# Fitting an antibody to a charged helical surface on P-II

How can a binder cover a greasy patch that is surrounded by charges? Burying hydrophobic side chains is favorable, but a charged group stripped of water needs a new partner. A helical surface of nitrogen regulatory protein P-II from Bacteroidota poses this problem, and the binder here is an antibody Fv. All structures and binding effects described below come from computational prediction, not laboratory measurement.

Target sequence: MKLLIVTAIAECRNVVGVVFERRGIRKYSIVPISGVSLEETRQLTDNWFGGPSGVDRFESVMLFCFTEEGIADAVLSELEHFNQEEKPDFPVRGLVLPVERSI

Starting design: VH: QVQLQESGPGLVKPSETLSLTCSVSGGYVLFGDLTWIRQPPGKGLEWVGYIDLLGRTNYNPSLKSRITISVAPSKNHFSLELTSMTAADTAVYYCARTRVTRGNAFAYWGQGTLVTVSS VL: DIVMTQSPVSLPVTPGEPASISCNSSQSLLDSKGKNYLDWYLQKPGQSPKLMIYLASNRYFGVPDRFSGSGSGTDFTLKISRVEAEDVGVYYCMQRLQPPYTFGPGTRVDIK

Folding the sequences together gives this model.
Amino acid sequence: MKLLIVTAIAECRNVVGVVFERRGIRKYSIVPISGVSLEETRQLTDNWFGGPSGVDRFESVMLFCFTEEGIADAVLSELEHFNQEEKPDFPVRGLVLPVERSI
Amino acid sequence: QVQLQESGPGLVKPSETLSLTCSVSGGYVLFGDLTWIRQPPGKGLEWVGYIDLLGRTNYNPSLKSRITISVAPSKNHFSLELTSMTAADTAVYYCARTRVTRGNAFAYWGQGTLVTVSS
Amino acid sequence: DIVMTQSPVSLPVTPGEPASISCNSSQSLLDSKGKNYLDWYLQKPGQSPKLMIYLASNRYFGVPDRFSGSGSGTDFTLKISRVEAEDVGVYYCMQRLQPPYTFGPGTRVDIK
């Protein structure tokens, strides 16, 4: 049993959902979050802060589910391919954690 | 690299149905809105319609009753059917997919295929 | 339907000189989040259209920085600071605020 967690900007929510669903994930949670990065200020990264005042462009989501390792690895591989081909300013990020205990 | 390619007949008889397929490689059909755009010879561009990644359709009202856009995700294809063809439907037909990470604009286009309506 | 207009219809240019293309919409393209749903495309002879500018002012990947988009609401401009021979073709604006999506009639840019 693995915990798969994916974070993305809000525009990519449906893409991540499509990847989950095509890999057989039938139950997952979506949580709205706010993304914050302070390192981008040295060379203004234009649109994701929208400059000093564009905070709505940093709306992000977290999607997570419990699944088997094989499915989680396939999802991460496909999302890595999405990042390589679609080249988002904020790559979709994913991680897989072991589930030590659950109820 | 995402690539799109139209396929289908170049000649259609009046009153018949046009069927076009767009093949996608280097990307996935459900990663954006799947769109058809046409251009009569020597004229401007006309949006035909799209099917979005959730399966919702939106069609140009000028063509609405004649259009069907569908997706075959397992084959990474999507299609246009346009019924009751007339000479006014002679055009280059383009398929396109949006890029969500670039404002959901039409970033990916096929090369276009000329469809002529003639007996 | 949102009607799009462009001026000029034809724009002969000398290489190295600036060019400017106007696009107007029959209603505002500004959404509630402050984004202008106006895109610019270039169609070179014999080719499919290529995305140049999205959301009024963002250059698409690979577009030279001599291209810039500006404007808001109903009035938009595409500028080329120093025209090059490869810039010839027909430039279209397109509104994407609401279906049916509509294109401007195009501005033909040719080398004089």

Residues are numbered sequentially along each chain, not by an antibody scheme. The target's V15, V18, V19 and F82 form the greasy patch, with R22, E78, E85 and E86 nearby. Each design is compared with the template, the best design so far.

## The heavy-chain loops against the helices

Is heavy-chain D33->H/L54->G/T101->S/A105->L bad news for binding?

Prediction: Yes, binding suffers. Glycine gives up L54's contact with target N14. T101 rests on target F82 and P88 and hydrogen-bonds to the E86 backbone, whereas serine, a methyl group smaller, only bonds to target D89. Positions 33 and 105 make no lasting contact before or after. Lost packing is a plausible cause, but no single mutation can be blamed.

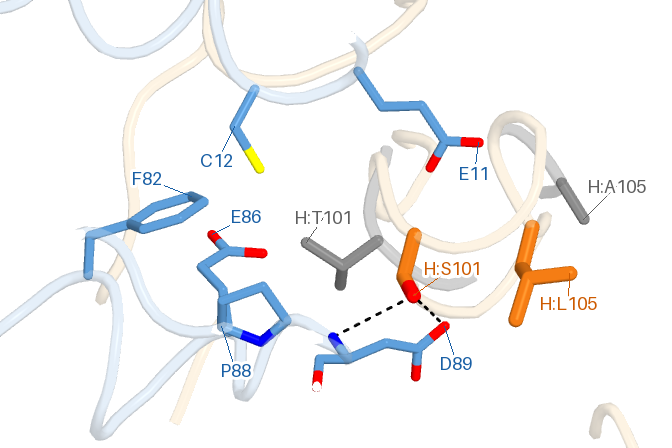
Heavy-chain T101->S and A105->L near target F82, E86, P88 and D89, with old side chains gray, new ones orange and target residues blue. The close-ups each come from a single predicted structure, whose polar contacts are dashed; the text follows the consensus of the predictions, so the two can differ.

Does heavy-chain Y28->E/F31->V/V100->H/T101->V outperform the template?

Prediction: No, it underperforms badly, and the model cannot place it reliably. In the template, Y28 lies against target V18 and R22, F31 covers V15, V19 and F82, and heavy-chain V100 grazes the surface. Shrinking F31 while removing T101's hydroxyl may disturb too much at once.

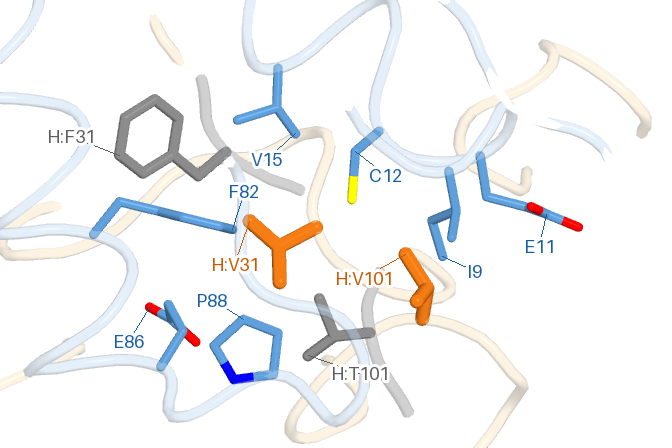
Heavy-chain T101->V and F31->V near target V15, F82, E86 and P88.

Suppose heavy-chain L54->F is introduced alone. What happens to binding?

Prediction: It probably weakens. Both leucine and phenylalanine lean on target N14, so the contacts do not explain the loss. A polar asparagine may simply offer a larger ring little reward.

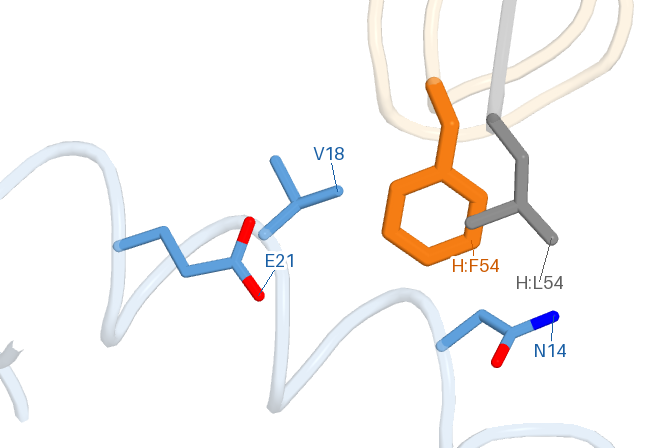
Heavy-chain L54->F near target N14, V18 and E21.

## CDR-H1 and its neighbors

With heavy-chain Y28->D/F31->H/R56->K/R99->S, would the binder hold the target more firmly?

Prediction: Yes, more firmly, and this becomes the template. D28 trades tyrosine's packing and hydrogen bond for a salt bridge with target R22, although it sits near the like charge of E78. H31 keeps a ring against target F82 and adds hydrogen bonds to E78 and E85, which phenylalanine cannot make. S99 replaces arginine's salt bridge to target E86 with a hydrogen bond, and position 56 stays out of contact. Heavy-chain R97 also gains a salt bridge to target E85. Better pairing of polar groups likely helps, though the credit belongs to the set.

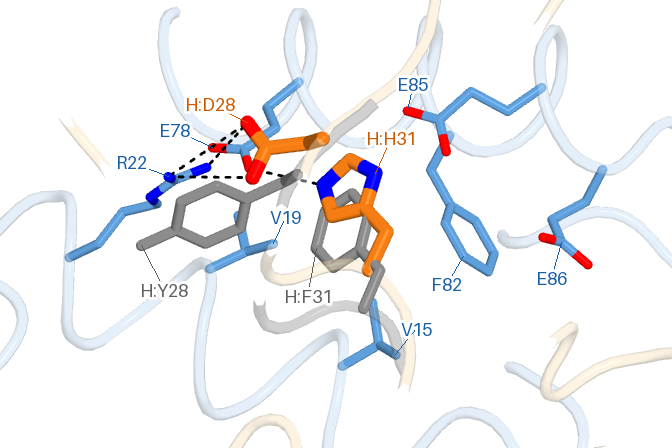
Heavy-chain F31->H and Y28->D near target R22, E78, F82 and E85.

How does heavy-chain G26->R/G27->Y/D28->Y/R102->Y alter the interaction?

Prediction: It is greatly diminished, with no dependable binding pose. Both glycines only brush target E85, so large replacements may crowd the loop or strain its backbone. Tyrosine at 28 also cannot form the salt bridge to target R22. The effect on R102's bond to the target K87 backbone is unknown.

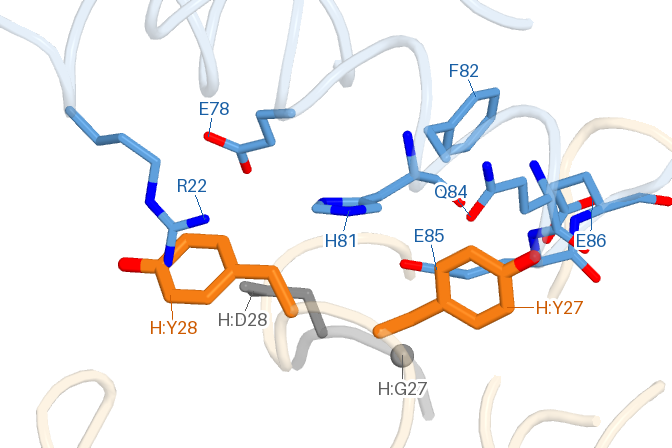
Heavy-chain D28->Y and G27->Y, overlaid on the template's pose, near target R22, E78, H81 and E85.

Does heavy-chain G27->L/H31->N/T101->S, together with light-chain F61->P, reduce affinity?

Prediction: Yes, sharply, and the docking becomes uncertain. The mutations remove the H31 ring and T101 methyl that meet target F82, along with the light-chain ring against target K87. They also add bulk beside target E85. Any of these could matter.

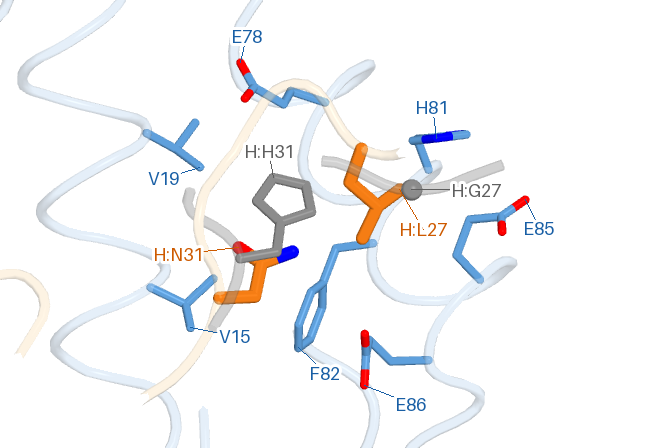
Heavy-chain H31->N and G27->L near target E78, H81, F82 and E85.

## In and around CDR-H3

Is heavy-chain V100->P bad news for binding?

Prediction: No, good news: binding rises, and the template takes on P100. Valine contacts target V15 and F82, while proline contacts C12 and F82. Heavy-chain T101 gains a backbone hydrogen bond to target E86, and light-chain K33 forms a salt bridge with target E59. Proline restricts the backbone while staying hydrophobic, so it may hold the loop in a shape that fits.

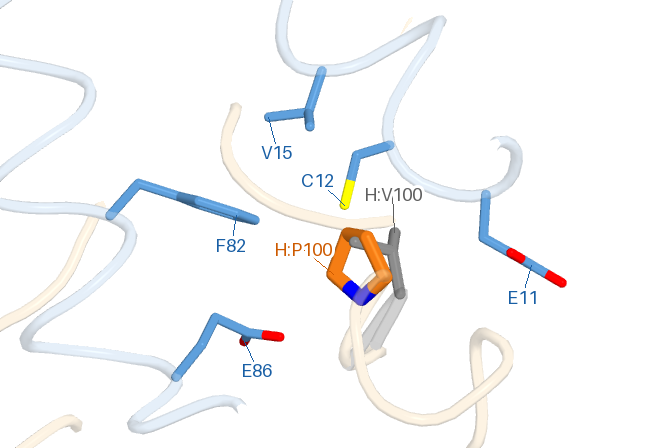
Heavy-chain V100->P near target C12, V15, F82 and E86.

Does heavy-chain T98->H outperform the template?

Prediction: Yes, it does, and H98 is carried forward. Neither residue touches the target steadily, and heavy-chain D28 even loses a backbone hydrogen bond to target E85. The contacts leave this gain unexplained, though an indirect effect on loop shape is possible.

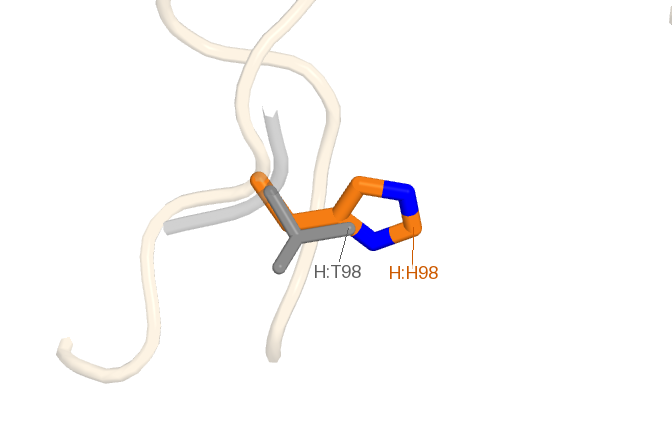
Heavy-chain T98->H, with no target residue close enough to be drawn.

Suppose heavy-chain D28->Y/L54->F/S99->G/R102->K is introduced. What happens?

Prediction: Binding probably weakens a great deal, and no trustworthy pose emerges. The design drops the charge that pairs with target R22 and the hydroxyl that bonds to E86. It also repeats L54->F, unfavorable earlier, and swaps the side chain beside target K87. Their separate effects cannot be untangled here.

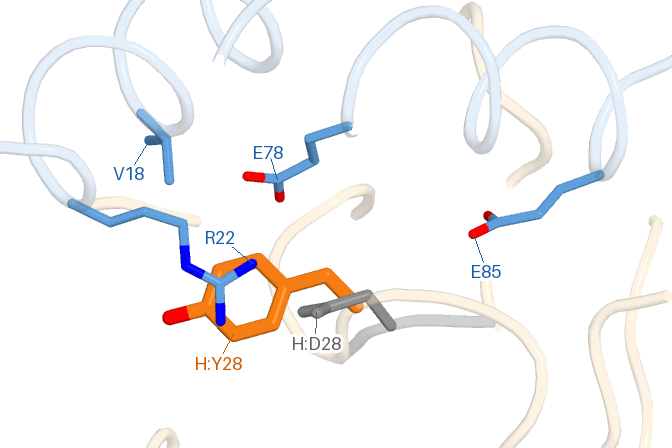
Heavy-chain D28->Y, overlaid on the template's pose, near target V18, R22, E78 and E85.

## Side chains around the greasy patch

With heavy-chain G27->I/L54->D and light-chain K33->Q/K35->R, would the binder hold on more firmly?

Prediction: No, far less firmly. Neutral Q33 loses the salt bridge to target E59, while R35 preserves the one to E11. D54 gives up a faint contact with target N14. I27 now presses on target E85, yet heavy-chain V2 loses its contact there and T101 loses packing and a backbone bond at target E86. Both lost charge and added bulk are suspects.

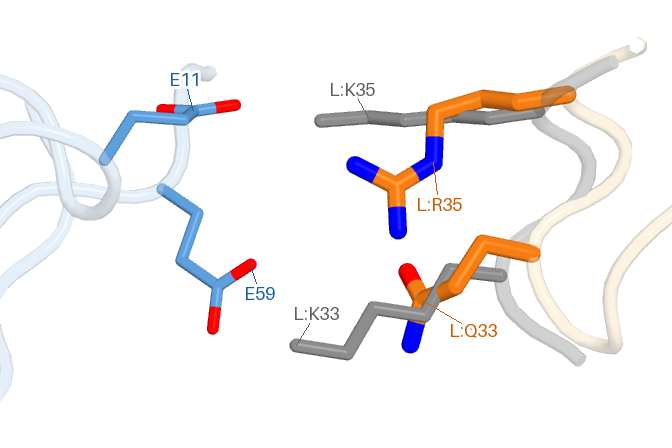
Light-chain K35->R and K33->Q near target E11 and E59.

How does restoring arginine with heavy-chain S99->R alter the interaction?

Prediction: It is strongly diminished. On paper arginine looks attractive, since it packs against target E86 and forms a salt bridge where serine offers only a hydrogen bond. However, heavy-chain T101 loses its packing and backbone bond at that same glutamate, and H31 stops packing on target E78. The long side chain seems to displace its neighbors, which suggests that R99->S contributes to the earlier gain.

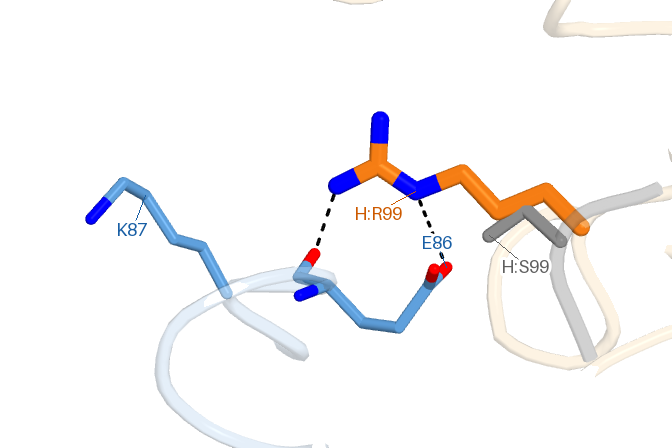
Heavy-chain S99->R near target E86 and K87.

Does heavy-chain L30->R reduce affinity?

Prediction: No, it stays about the same, so the template keeps L30. Both side chains lie against target V18 and R22. Arginine's hydrocarbon stem can probably stand in for leucine while its charge stays in water.

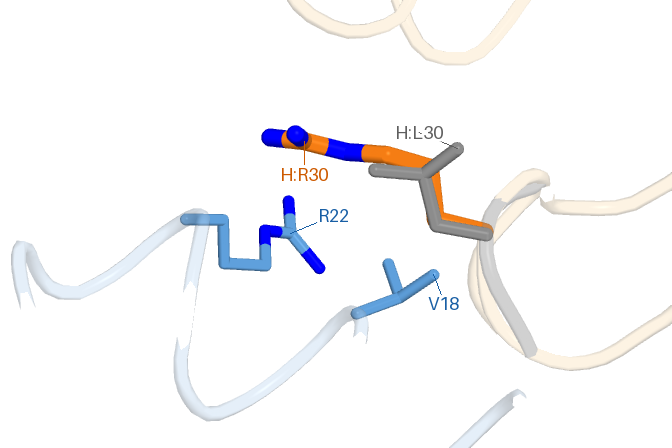
Heavy-chain L30->R near target V18 and R22.

Is heavy-chain R102->K bad news for binding?

Prediction: No, the news is neutral, and R102 stays. Lysine keeps the hydrogen bond to the target K87 backbone and also reaches that of E86. Either long, positive donor appears to serve, so this mutation is unlikely to explain the earlier loss that includes it.

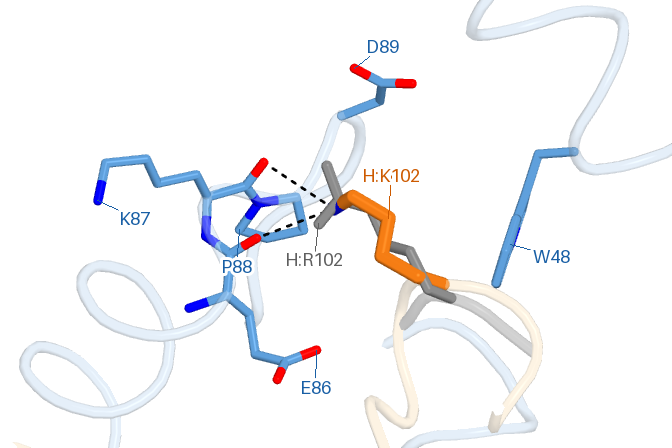
Heavy-chain R102->K near target E86, K87, P88 and D89.

## Around target E85 and E86

Does heavy-chain G27->Y on its own outperform the template?

Prediction: No, it falls far behind. Glycine skims target H81 and E85, whereas tyrosine packs against E85. Despite some new contacts elsewhere, heavy-chain R97 loses its salt bridge to target E85, T101 leaves target F82, and Y108 loses its bond to target E86. Bulk here apparently shifts the interface, which fits the poor results of the designs carrying leucine or isoleucine at 27.

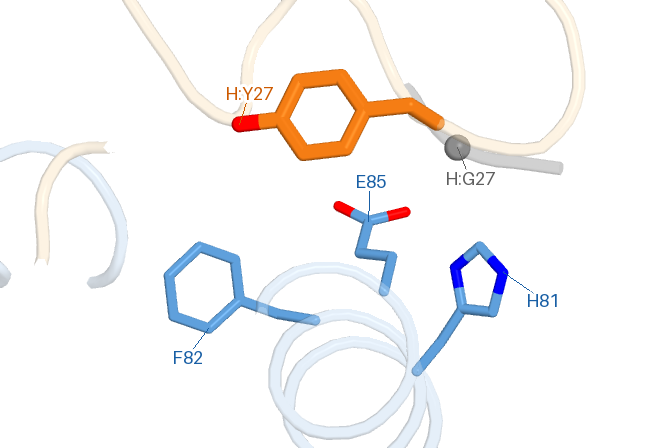
Heavy-chain G27->Y near target H81, F82 and E85.

Suppose heavy-chain G26->N/D28->P/R97->P/P100->T is introduced. What happens?

Prediction: Binding probably drops steeply, and the model finds no convincing placement. The new prolines remove the charges that pair with target R22, E85 and E86. The design also replaces the proline against target F82 and a glycine near H81, so both chemistry and loop shape may suffer.

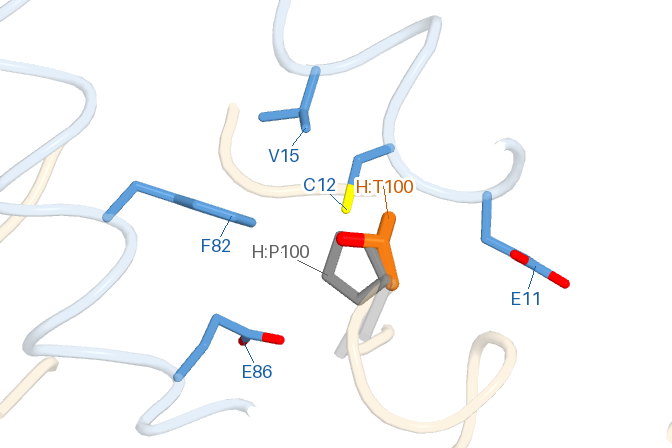
Heavy-chain P100->T, overlaid on the template's pose, near target C12, V15, F82 and E86.

With heavy-chain R97->L alone, would the binder hold on more firmly?

Prediction: No, much less firmly, again without a reliable pose. Arginine pairs with target E85 and E86, and leucine can neither balance their charge nor hydrogen-bond to them. This pairing appears central to the interface.

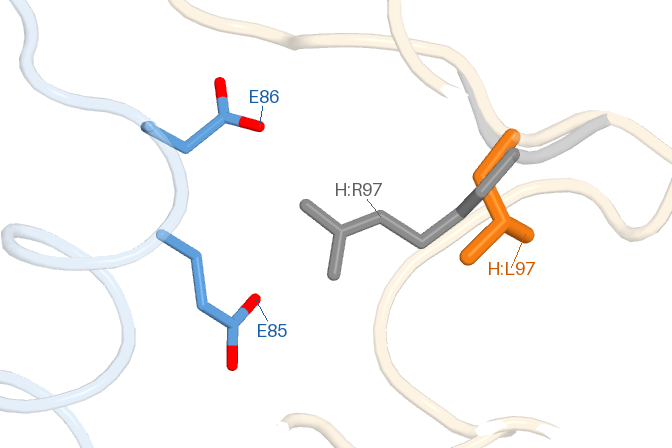
Heavy-chain R97->L, overlaid on the template's pose, near target E85 and E86.

## What this target wants

The best design carries heavy-chain Y28->D/F31->H/R56->K/T98->H/R99->S/V100->P and an unchanged light chain. It is predicted to bind far better than the start, with a confidently modelled interface.

Final design: VH: QVQLQESGPGLVKPSETLSLTCSVSGGDVLHGDLTWIRQPPGKGLEWVGYIDLLGKTNYNPSLKSRITISVAPSKNHFSLELTSMTAADTAVYYCARHSPTRGNAFAYWGQGTLVTVSS VL: DIVMTQSPVSLPVTPGEPASISCNSSQSLLDSKGKNYLDWYLQKPGQSPKLMIYLASNRYFGVPDRFSGSGSGTDFTLKISRVEAEDVGVYYCMQRLQPPYTFGPGTRVDIK

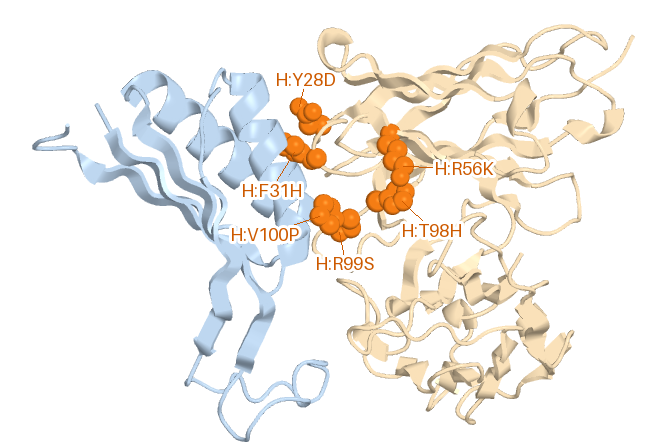
The final complex, with the target pale blue, the binder pale orange and side chains that differ from the start as orange spheres.

The predictions favor a precise fit around target E85 and E86, with heavy-chain R97 supplying positive charge and S99, T101 and Y108 supplying hydrogen bonds. Target F82 suits compact packing from heavy-chain P100 and T101. Heavy-chain H31 offers a polar ring between F82 and the glutamates, and D28 answers target R22, although neither is tested alone. Heavy-chain H98 is favored for unclear reasons.

At the edges, light-chain K33 and K35 pair with target E59 and E11. Heavy-chain position 30 accepts leucine or arginine, and 102 accepts arginine or lysine.

On the heavy chain, the predictions argue against bulk at G27, arginine at 99, phenylalanine at 54 and loss of the charge at 97. An added contact is a poor trade when it costs the neighboring residues their fit.